Q: What is the target, and where is its site?

A: It is a DUF1484 family protein from Cupriavidus, possibly just one domain. The site lies along its helices and mixes nonpolar and charged side chains.

Q: The target sequence is: MDKATTHGRLLAARKHQDLVAELAHLAADGTRMNRKHVRRLAGELHGVGERIRETTVDGCAELLGVSAGLGTMLAVLQQRGDASVEDDGLHCLLAALKDKLDRAVNSVQEMF

The starting design, a 78-residue minibinder, is: RRKEIIRSLKEIFQQLARRFKRSFQRRIAEERDAAEDDDDDDADDAAAALGAGLLFPLELFMSIFRDVMEELDELLAA

Folding the sequences together gives this model.
């Protein structure tokens, strides 16, 4: 089940890999007629990759903005930390949530 | 008071999830429309690759939102 879902989610990466493999085959063949096709295919592959990356980076930037908002909330709770155990508990819970969000966003950034 | 804050955070992340889904789905639909306007088979393949490629980061973001909202639900149940 998980492998089938992961395989379906990687279908676009597989299509991108197929285009790269075709480019490598055309380059190895070395005919003049293929040079124009190779240049066009390389341009298309570069464009696809850059658009996917750019879209992902924009999403990560938005989530990092949300994380900064959580950071402001944590700072406010710390200023109000005048001895309530419940306030300390909320601060700890929000800090854990922010840490989880930051780690998840960083993981996505590392993929791209 | 604590639960009110947690409920507000849950609503924020729910709205973010809906906005991310709509934005990605709109971008995917735009790539399909561009492919239909072009009779070139190579251009159609590139547009299809981009549309399908955007599903991967969308699924990653939806997973993040799901995990966050599940954690907030657990906090509300406590």
């Amino acid at each position: 089940m998980d492998k089938a879902t992961t395989h379906g989610r990687l279908l676009a990466a597989r299509k991108h890999q197929d285009l790269v493999a075709e480019l490598a085959h055309l380059a190895a063949d070395g005919t003049r007629m293929n040079r124009k096709h190779v240049r066009r295919l390389a341009g298309e592959l570069h464009g696809v990759g850059e658009r996917i990356r750019e879209t992902t980076v924009d999403g990560c930037a938005e989530l990092l903005g949300v994380s900064a908002g959580l950071g402001t909330m944590l700072a406010v709770l710390q200023q109000r930390g005048d001895a309530s155990v419940e306030d300390d508990g909320l601060h700890c819970l929000l800090a854990a949530l922010k840490d989880k969000l930051d780690r998840a966003v960083n993981s996505v950034q590392e993929m791209f | 008071r604590r639960k009110e804050i947690i409920r507000s955070l849950k609503e924020i992340f729910q709205q973010l999830a809906r906005r991310f889904k709509r934005s990605f789905q709109r971008r995917i639909a735009e790539e399909r429309d561009a492919a239909e306007d072009d009779d070139d088979d190579d251009a159609d393949d590139a547009a299809a690759a981009l549309g399908a490629g955007l599903l991967f980061p969308l699924e990653l973001f939806m997973s993040i939102f799901r995990d966050v909202m599940e954690e907030l639900d657990e906090l509300l149940a406590a």

How are variants judged?

A: Each is compared with the current lead, initially the starting design. All structures and binding outcomes are computed, not measured. Edited residues belong to the binder, and the residues they touch to the target.

Q: Ala49 grazes target Val48, Val68 rests against Leu97, and Leu72 brushes Leu97. Does Ala49Ile + Val68Ile + Leu72Val give the target a stronger partner?

A: No, a far weaker one is predicted, with no reliable placement on the target. Each edit adds branching near the backbone, which helices can tolerate poorly, but none is isolated.

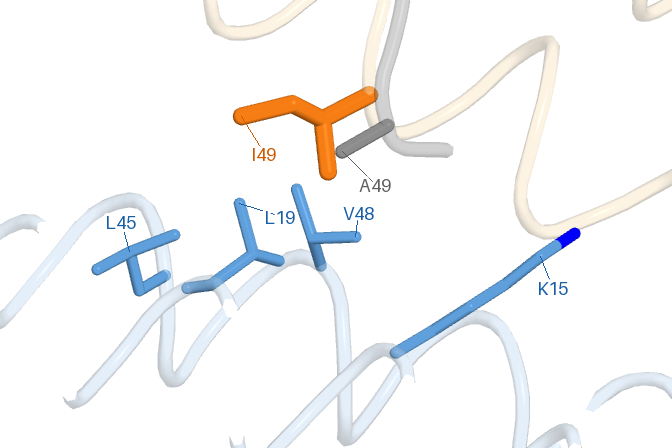
Ala49Ile near target Leu45 and Val48, with the old side chain gray, the new one orange and target residues blue. Throughout, dashed lines are the polar contacts of just the one model drawn; only those that persist from model to model count as bonds in the text.

Q: Phe13 contacts target Val66 and Leu101, while Phe20 covers Gly59, Glu62 and Leu63. Does binding get better or worse with Phe13Leu + Phe20Thr?

A: Much worse, most likely, and no convincing complex emerges. Smaller side chains probably leave gaps, especially over Gly59, whose lack of a side chain leaves room for a ring.

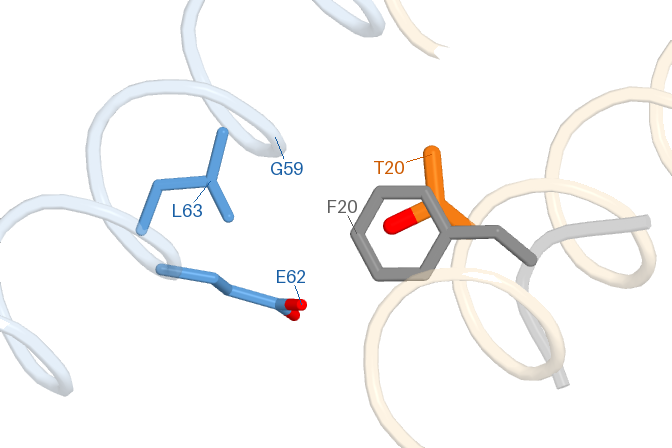
Phe20Thr with target Gly59, Glu62 and Leu63.

Q: Phe20 covers that patch, Leu72 skims target Leu97, and Leu75 meets Leu93. Is Phe20Arg + Leu72Trp + Leu75Ile likely to hurt the interaction?

A: Yes, severely in the prediction, which leaves the binder's position uncertain. Arginine could in principle pair with target Glu62, but may replace the ring's nonpolar surface poorly. The other edits could also be responsible.

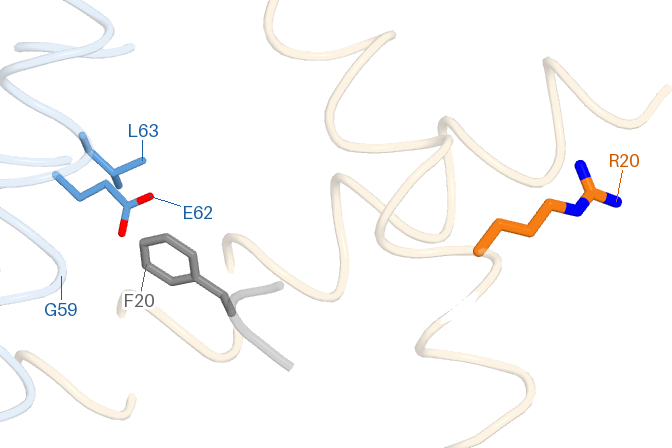
Phe20Arg, overlaid on the earlier design's pose, with target Gly59, Glu62 and Leu63.

Q: Ala49 grazes target Val48, Glu59 forms a salt bridge with Arg9, and Phe61 nestles among Thr56, Gly59, Cys60 and Leu63. Does Ala49Lys + Glu59Asp + Phe61Leu impair binding?

A: Yes, predicted binding is badly impaired, without a dependable arrangement. Leucine may underfill the ring's space, aspartate has less reach, and lysine brings charge beside a nonpolar residue.

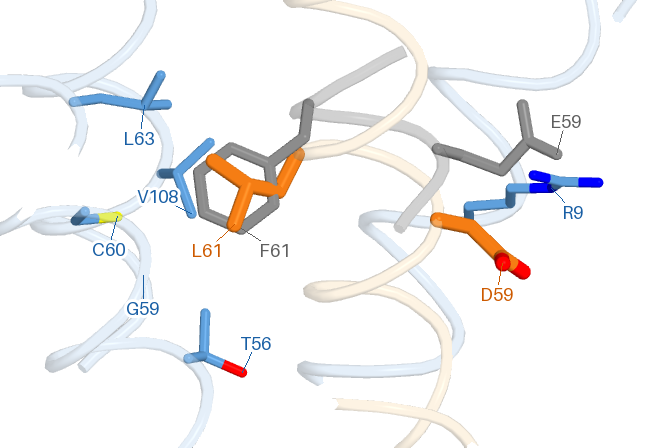
Phe61Leu and Glu59Asp with target Arg9, Thr56, Cys60 and Leu63.

Q: Leu16 touches target Val66, and Phe56 lies against Arg9, Leu10 and Phe112. What happens to binding with Leu16Pro + Phe56Leu?

A: It is expected to fall sharply, and the complex is poorly defined. Proline lacks the backbone hydrogen a helix needs and may disrupt the binder's first helix, while leucine offers less surface than phenylalanine.

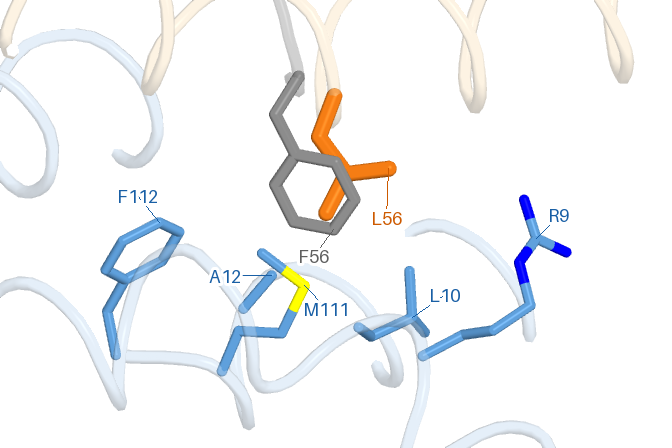
Phe56Leu with target Arg9, Leu10 and Phe112.

Q: Ser23 has no lasting target contact, and Val68 rests against target Leu97. How does Ser23Arg + Val68Ile rank against the current lead?

A: Above it in predicted binding, so this becomes the current lead. Arg23 forms a salt bridge with target Glu62, and Ile68 reaches Lys100 and Leu101 as well as Leu97, although binder Phe13 loses its contacts. Charge pairing, extra nonpolar surface or both may help. Evidently Ile68 is tolerable in this combination.

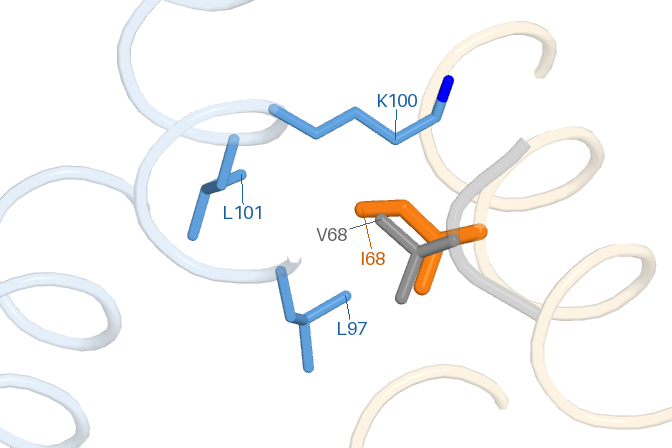
Val68Ile with target Leu97, Lys100 and Leu101.

Q: Leu16 touches target Val66, loop residue Asp38 has no regular partner, and Leu75 meets Leu93. Does Leu16Ala + Asp38Arg + Leu75Ile make a stronger partner?

A: No, a much weaker one is computed, with no trustworthy fit. Alanine suits helices but may be too short to reach target Val66. Leu75Ile has also appeared in an earlier losing variant, so the cause is ambiguous.

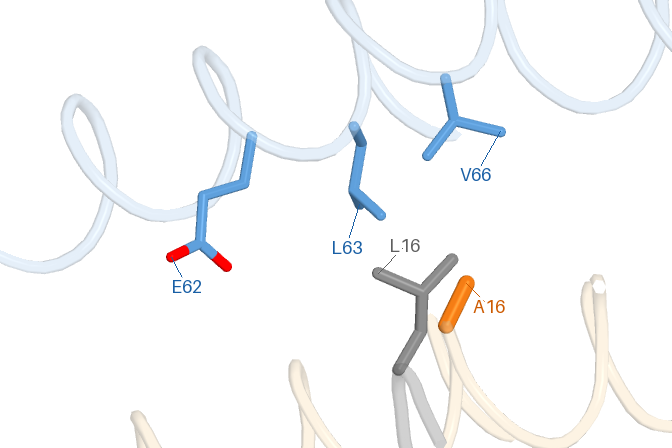
Leu16Ala with target Glu62, Leu63 and Val66.

Q: Leu9 now contacts target Leu97, Ala34 makes no consistent contact, and Leu50 sits against Val48 and Ile52. Is binding better or worse with Leu9Ala + Ala34Arg + Leu50Val?

A: Far worse, most likely, and the binder finds no clear position. Shortening both leucines plausibly removes nonpolar contact from both binder helices.

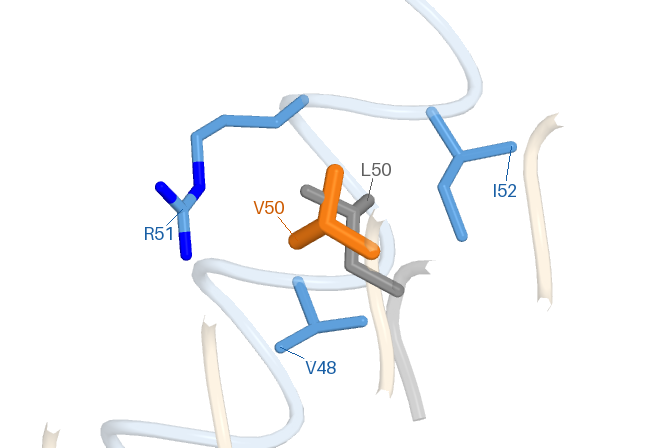
Leu50Val with target Val48, Arg51 and Ile52.

Q: Ile5 touches target Leu90, Leu54 meets Ile52 and Thr55, and Glu71 pairs with Lys100. Is Ile5Glu + Leu54Gln + Glu71Gln likely to hurt?

A: Yes, it likely hurts greatly, leaving no credible bound structure. Polar groups probably lose favorable contact with water when pressed against nonpolar patches, and Gln71 has no charge for a salt bridge.

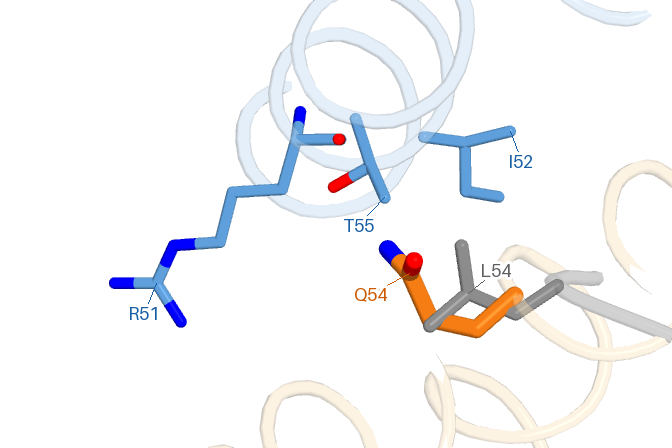
Leu54Gln, overlaid on the earlier design's pose, with target Arg51, Ile52 and Thr55.

Q: Ala46 lightly touches target Glu44 and Val48, Ala49 grazes Leu45 and Val48, and Glu71 pairs with Lys100. Does Ala46Leu + Ala49Leu + Glu71Asp impair binding?

A: No, it improves predicted binding, and all three edits join the current lead. Leu46 settles against target Glu44, Leu45 and Val48, Leu49 only skims Lys15, Leu19 and Leu45, and Asp71 keeps the salt bridge. Leu46 filling space that alanine left open is a plausible but unisolated explanation. Elsewhere, binder Leu9 gains target Leu94, while Arg19 loses Glu62 and Ile68 loses Leu97.

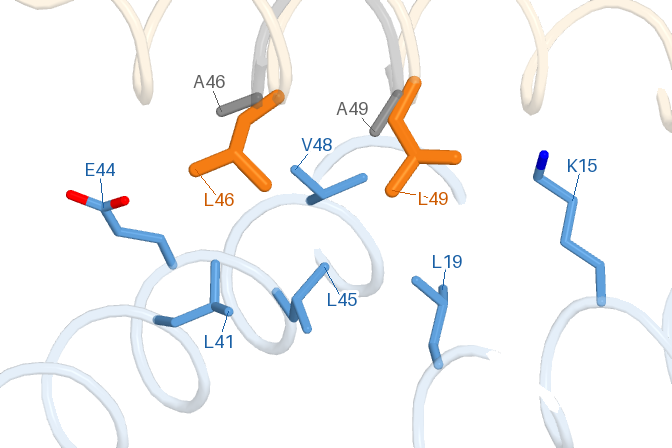
Ala49Leu and Ala46Leu with target Lys15, Leu19, Glu44, Leu45 and Val48.

Q: Ala34 has no regular partner, Leu60 contacts target Val108, Met111 and Phe112, and Phe61 lies among Thr56, Gly59, Cys60, Leu63 and Val108. What does Ala34Arg + Leu60Met + Phe61Asn do to binding?

A: Predicted binding drops steeply, and no placement is reliable. Methionine stays nonpolar, so the likelier problem is small, polar asparagine in the ring's largely nonpolar pocket.

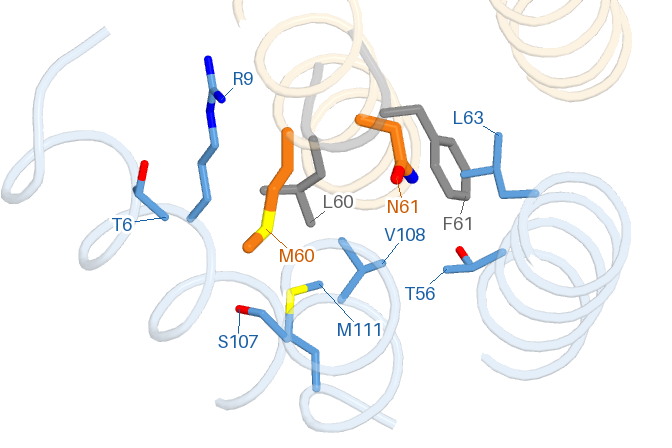
Phe61Asn and Leu60Met with target Thr56, Leu63, Val108 and Met111.

Q: With Ala34 away from the target and Phe61 in that pocket, where does Ala34Arg + Phe61Asn rank?

A: Far below the current lead in predicted binding, again without a settled complex. The loss therefore does not require Leu60Met. Phe61Asn is the natural suspect, though Ala34Arg is not cleared.

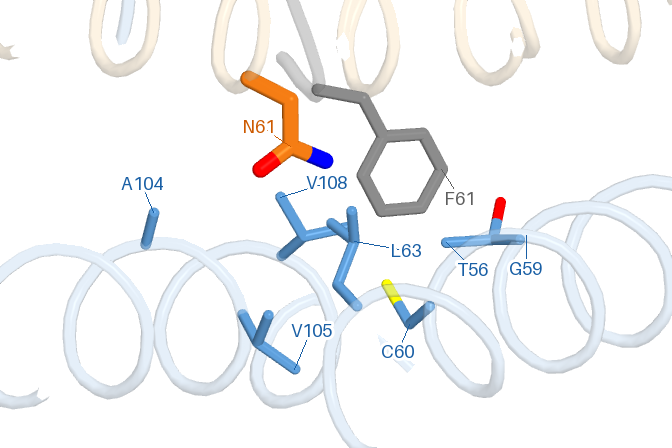
Phe61Asn with target Thr56, Gly59, Cys60, Leu63 and Val108.

Q: Leu9 now touches target Leu93 and Leu94, and Leu46 meets Glu44, Leu45 and Val48. Is Leu9Pro + Leu46Ile a stronger partner?

A: No, it is modelled as far weaker, with an uncertain orientation. Proline may both distort the helix and remove leucine's contacts, so this says little about isoleucine at 46.

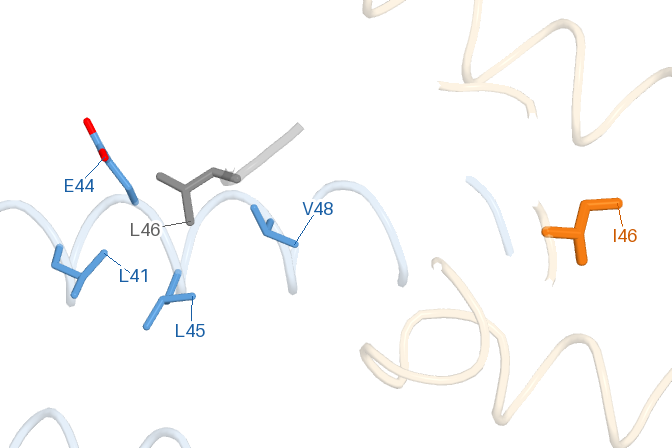
Leu46Ile, overlaid on the earlier design's pose, with target Glu44, Leu45 and Val48.

Q: Asp71 pairs with target Lys100, and Leu72 now rests against Leu97. Does binding get better or worse with Asp71Tyr + Leu72Ile?

A: Worse, most likely. Tyr71 lies against target Leu97 and Lys100 without the salt bridge, and Ile72 has no lasting contact. Binder Phe13 and Arg19 regain partners, but Arg27 loses target Thr55 and Asp58, and Leu9 loses Leu94. The combined losses may outweigh the gains.

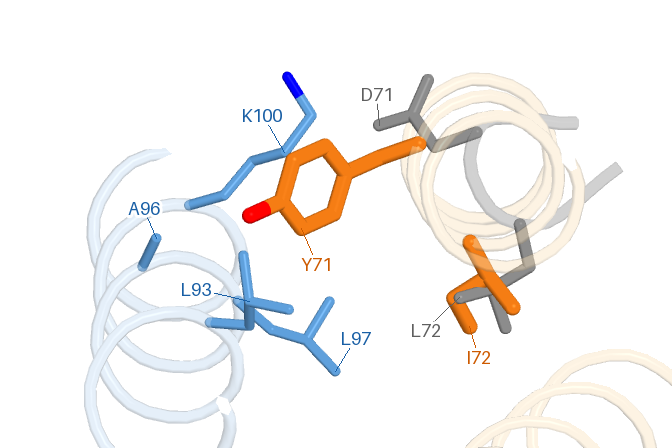
Asp71Tyr and Leu72Ile with target Leu93, Leu97 and Lys100.

Q: Ser8 has no consistent contact, Phe56 touches target Arg9 and Phe112, and Phe61 fills the pocket by Cys60 and Leu63. Is Ser8Leu + Phe56Glu + Phe61Asn likely to hurt?

A: Yes, the predicted damage is large, and no convincing complex forms. Glutamate might attract target Arg9, but replacing both rings with polar groups probably strips away too much nonpolar surface.

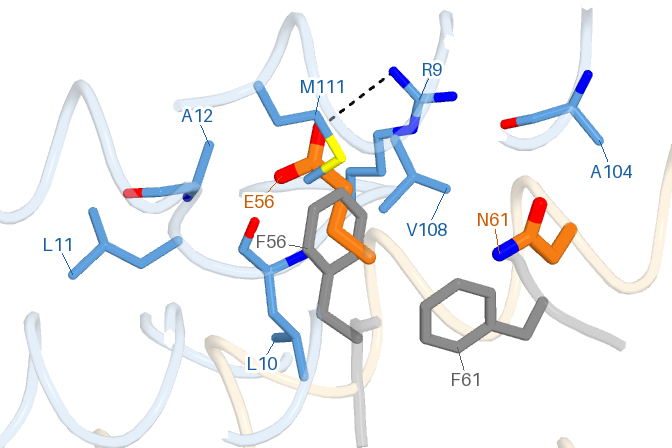
Phe61Asn and Phe56Glu with target Arg9, Leu10, Val108 and Met111.

Q: Pro57 contacts target Thr56 and Phe112, and Asp71 pairs with Lys100. Does Pro57Ser + Asp71Pro impair binding?

A: No, predicted binding stays about the same, and the current lead is kept. Ser57 hydrogen-bonds to target Thr56, while Pro71 has no steady partner. The Lys100 salt bridge may be dispensable, or offset by that bond and by binder Arg19 regaining target Glu62. The contacts do not explain why proline is tolerated in this helix.

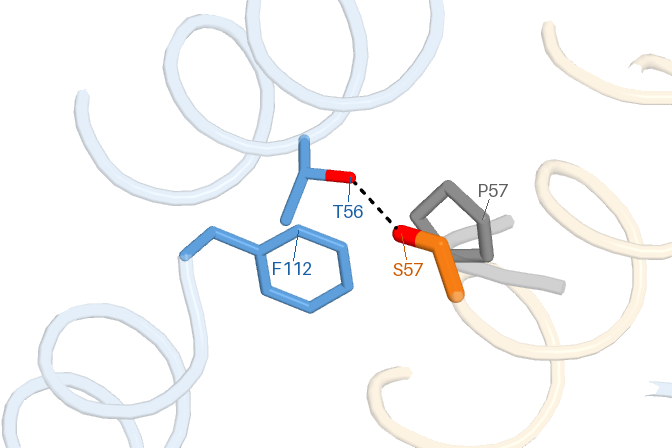
Pro57Ser with target Thr56 and Phe112.

Q: Which design is best overall?

A: The one carrying Ser23Arg + Ala46Leu + Ala49Leu + Val68Ile + Glu71Asp. It has a confidently modelled interface and is predicted to bind far better than the start.

Its sequence is: RRKEIIRSLKEIFQQLARRFKRRFQRRIAEERDAAEDDDDDDADDLAALLGAGLLFPLELFMSIFRDIMEDLDELLAA

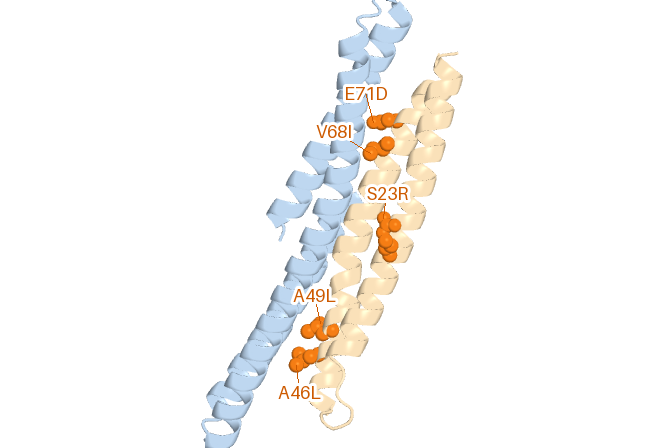
The final complex, with the target pale blue, the binder pale orange and side chains that differ from the start as orange spheres.

Q: What does this target want from a binder?

A: The predictions favor large nonpolar side chains along both binder helices, though combined edits make each position's role an inference. They favor rings at binder position 20 over target Gly59 and Leu63, at 61 by Cys60 and Val108, and at 56 beside Arg9 and Phe112. Leucines at 9, 16, 46, 50, 54, 60 and 72 supply much of the remaining nonpolar contact.

Complementary charges accompany this core: binder Arg23 with target Glu62, Arg27 with Asp58, and Asp71 with Lys100, although the last appears negotiable. Both predicted gains involve enlarging small side chains with little or no target contact. The predictions argue against shrinking the nonpolar anchors, making them polar, or putting proline at 9 or 16.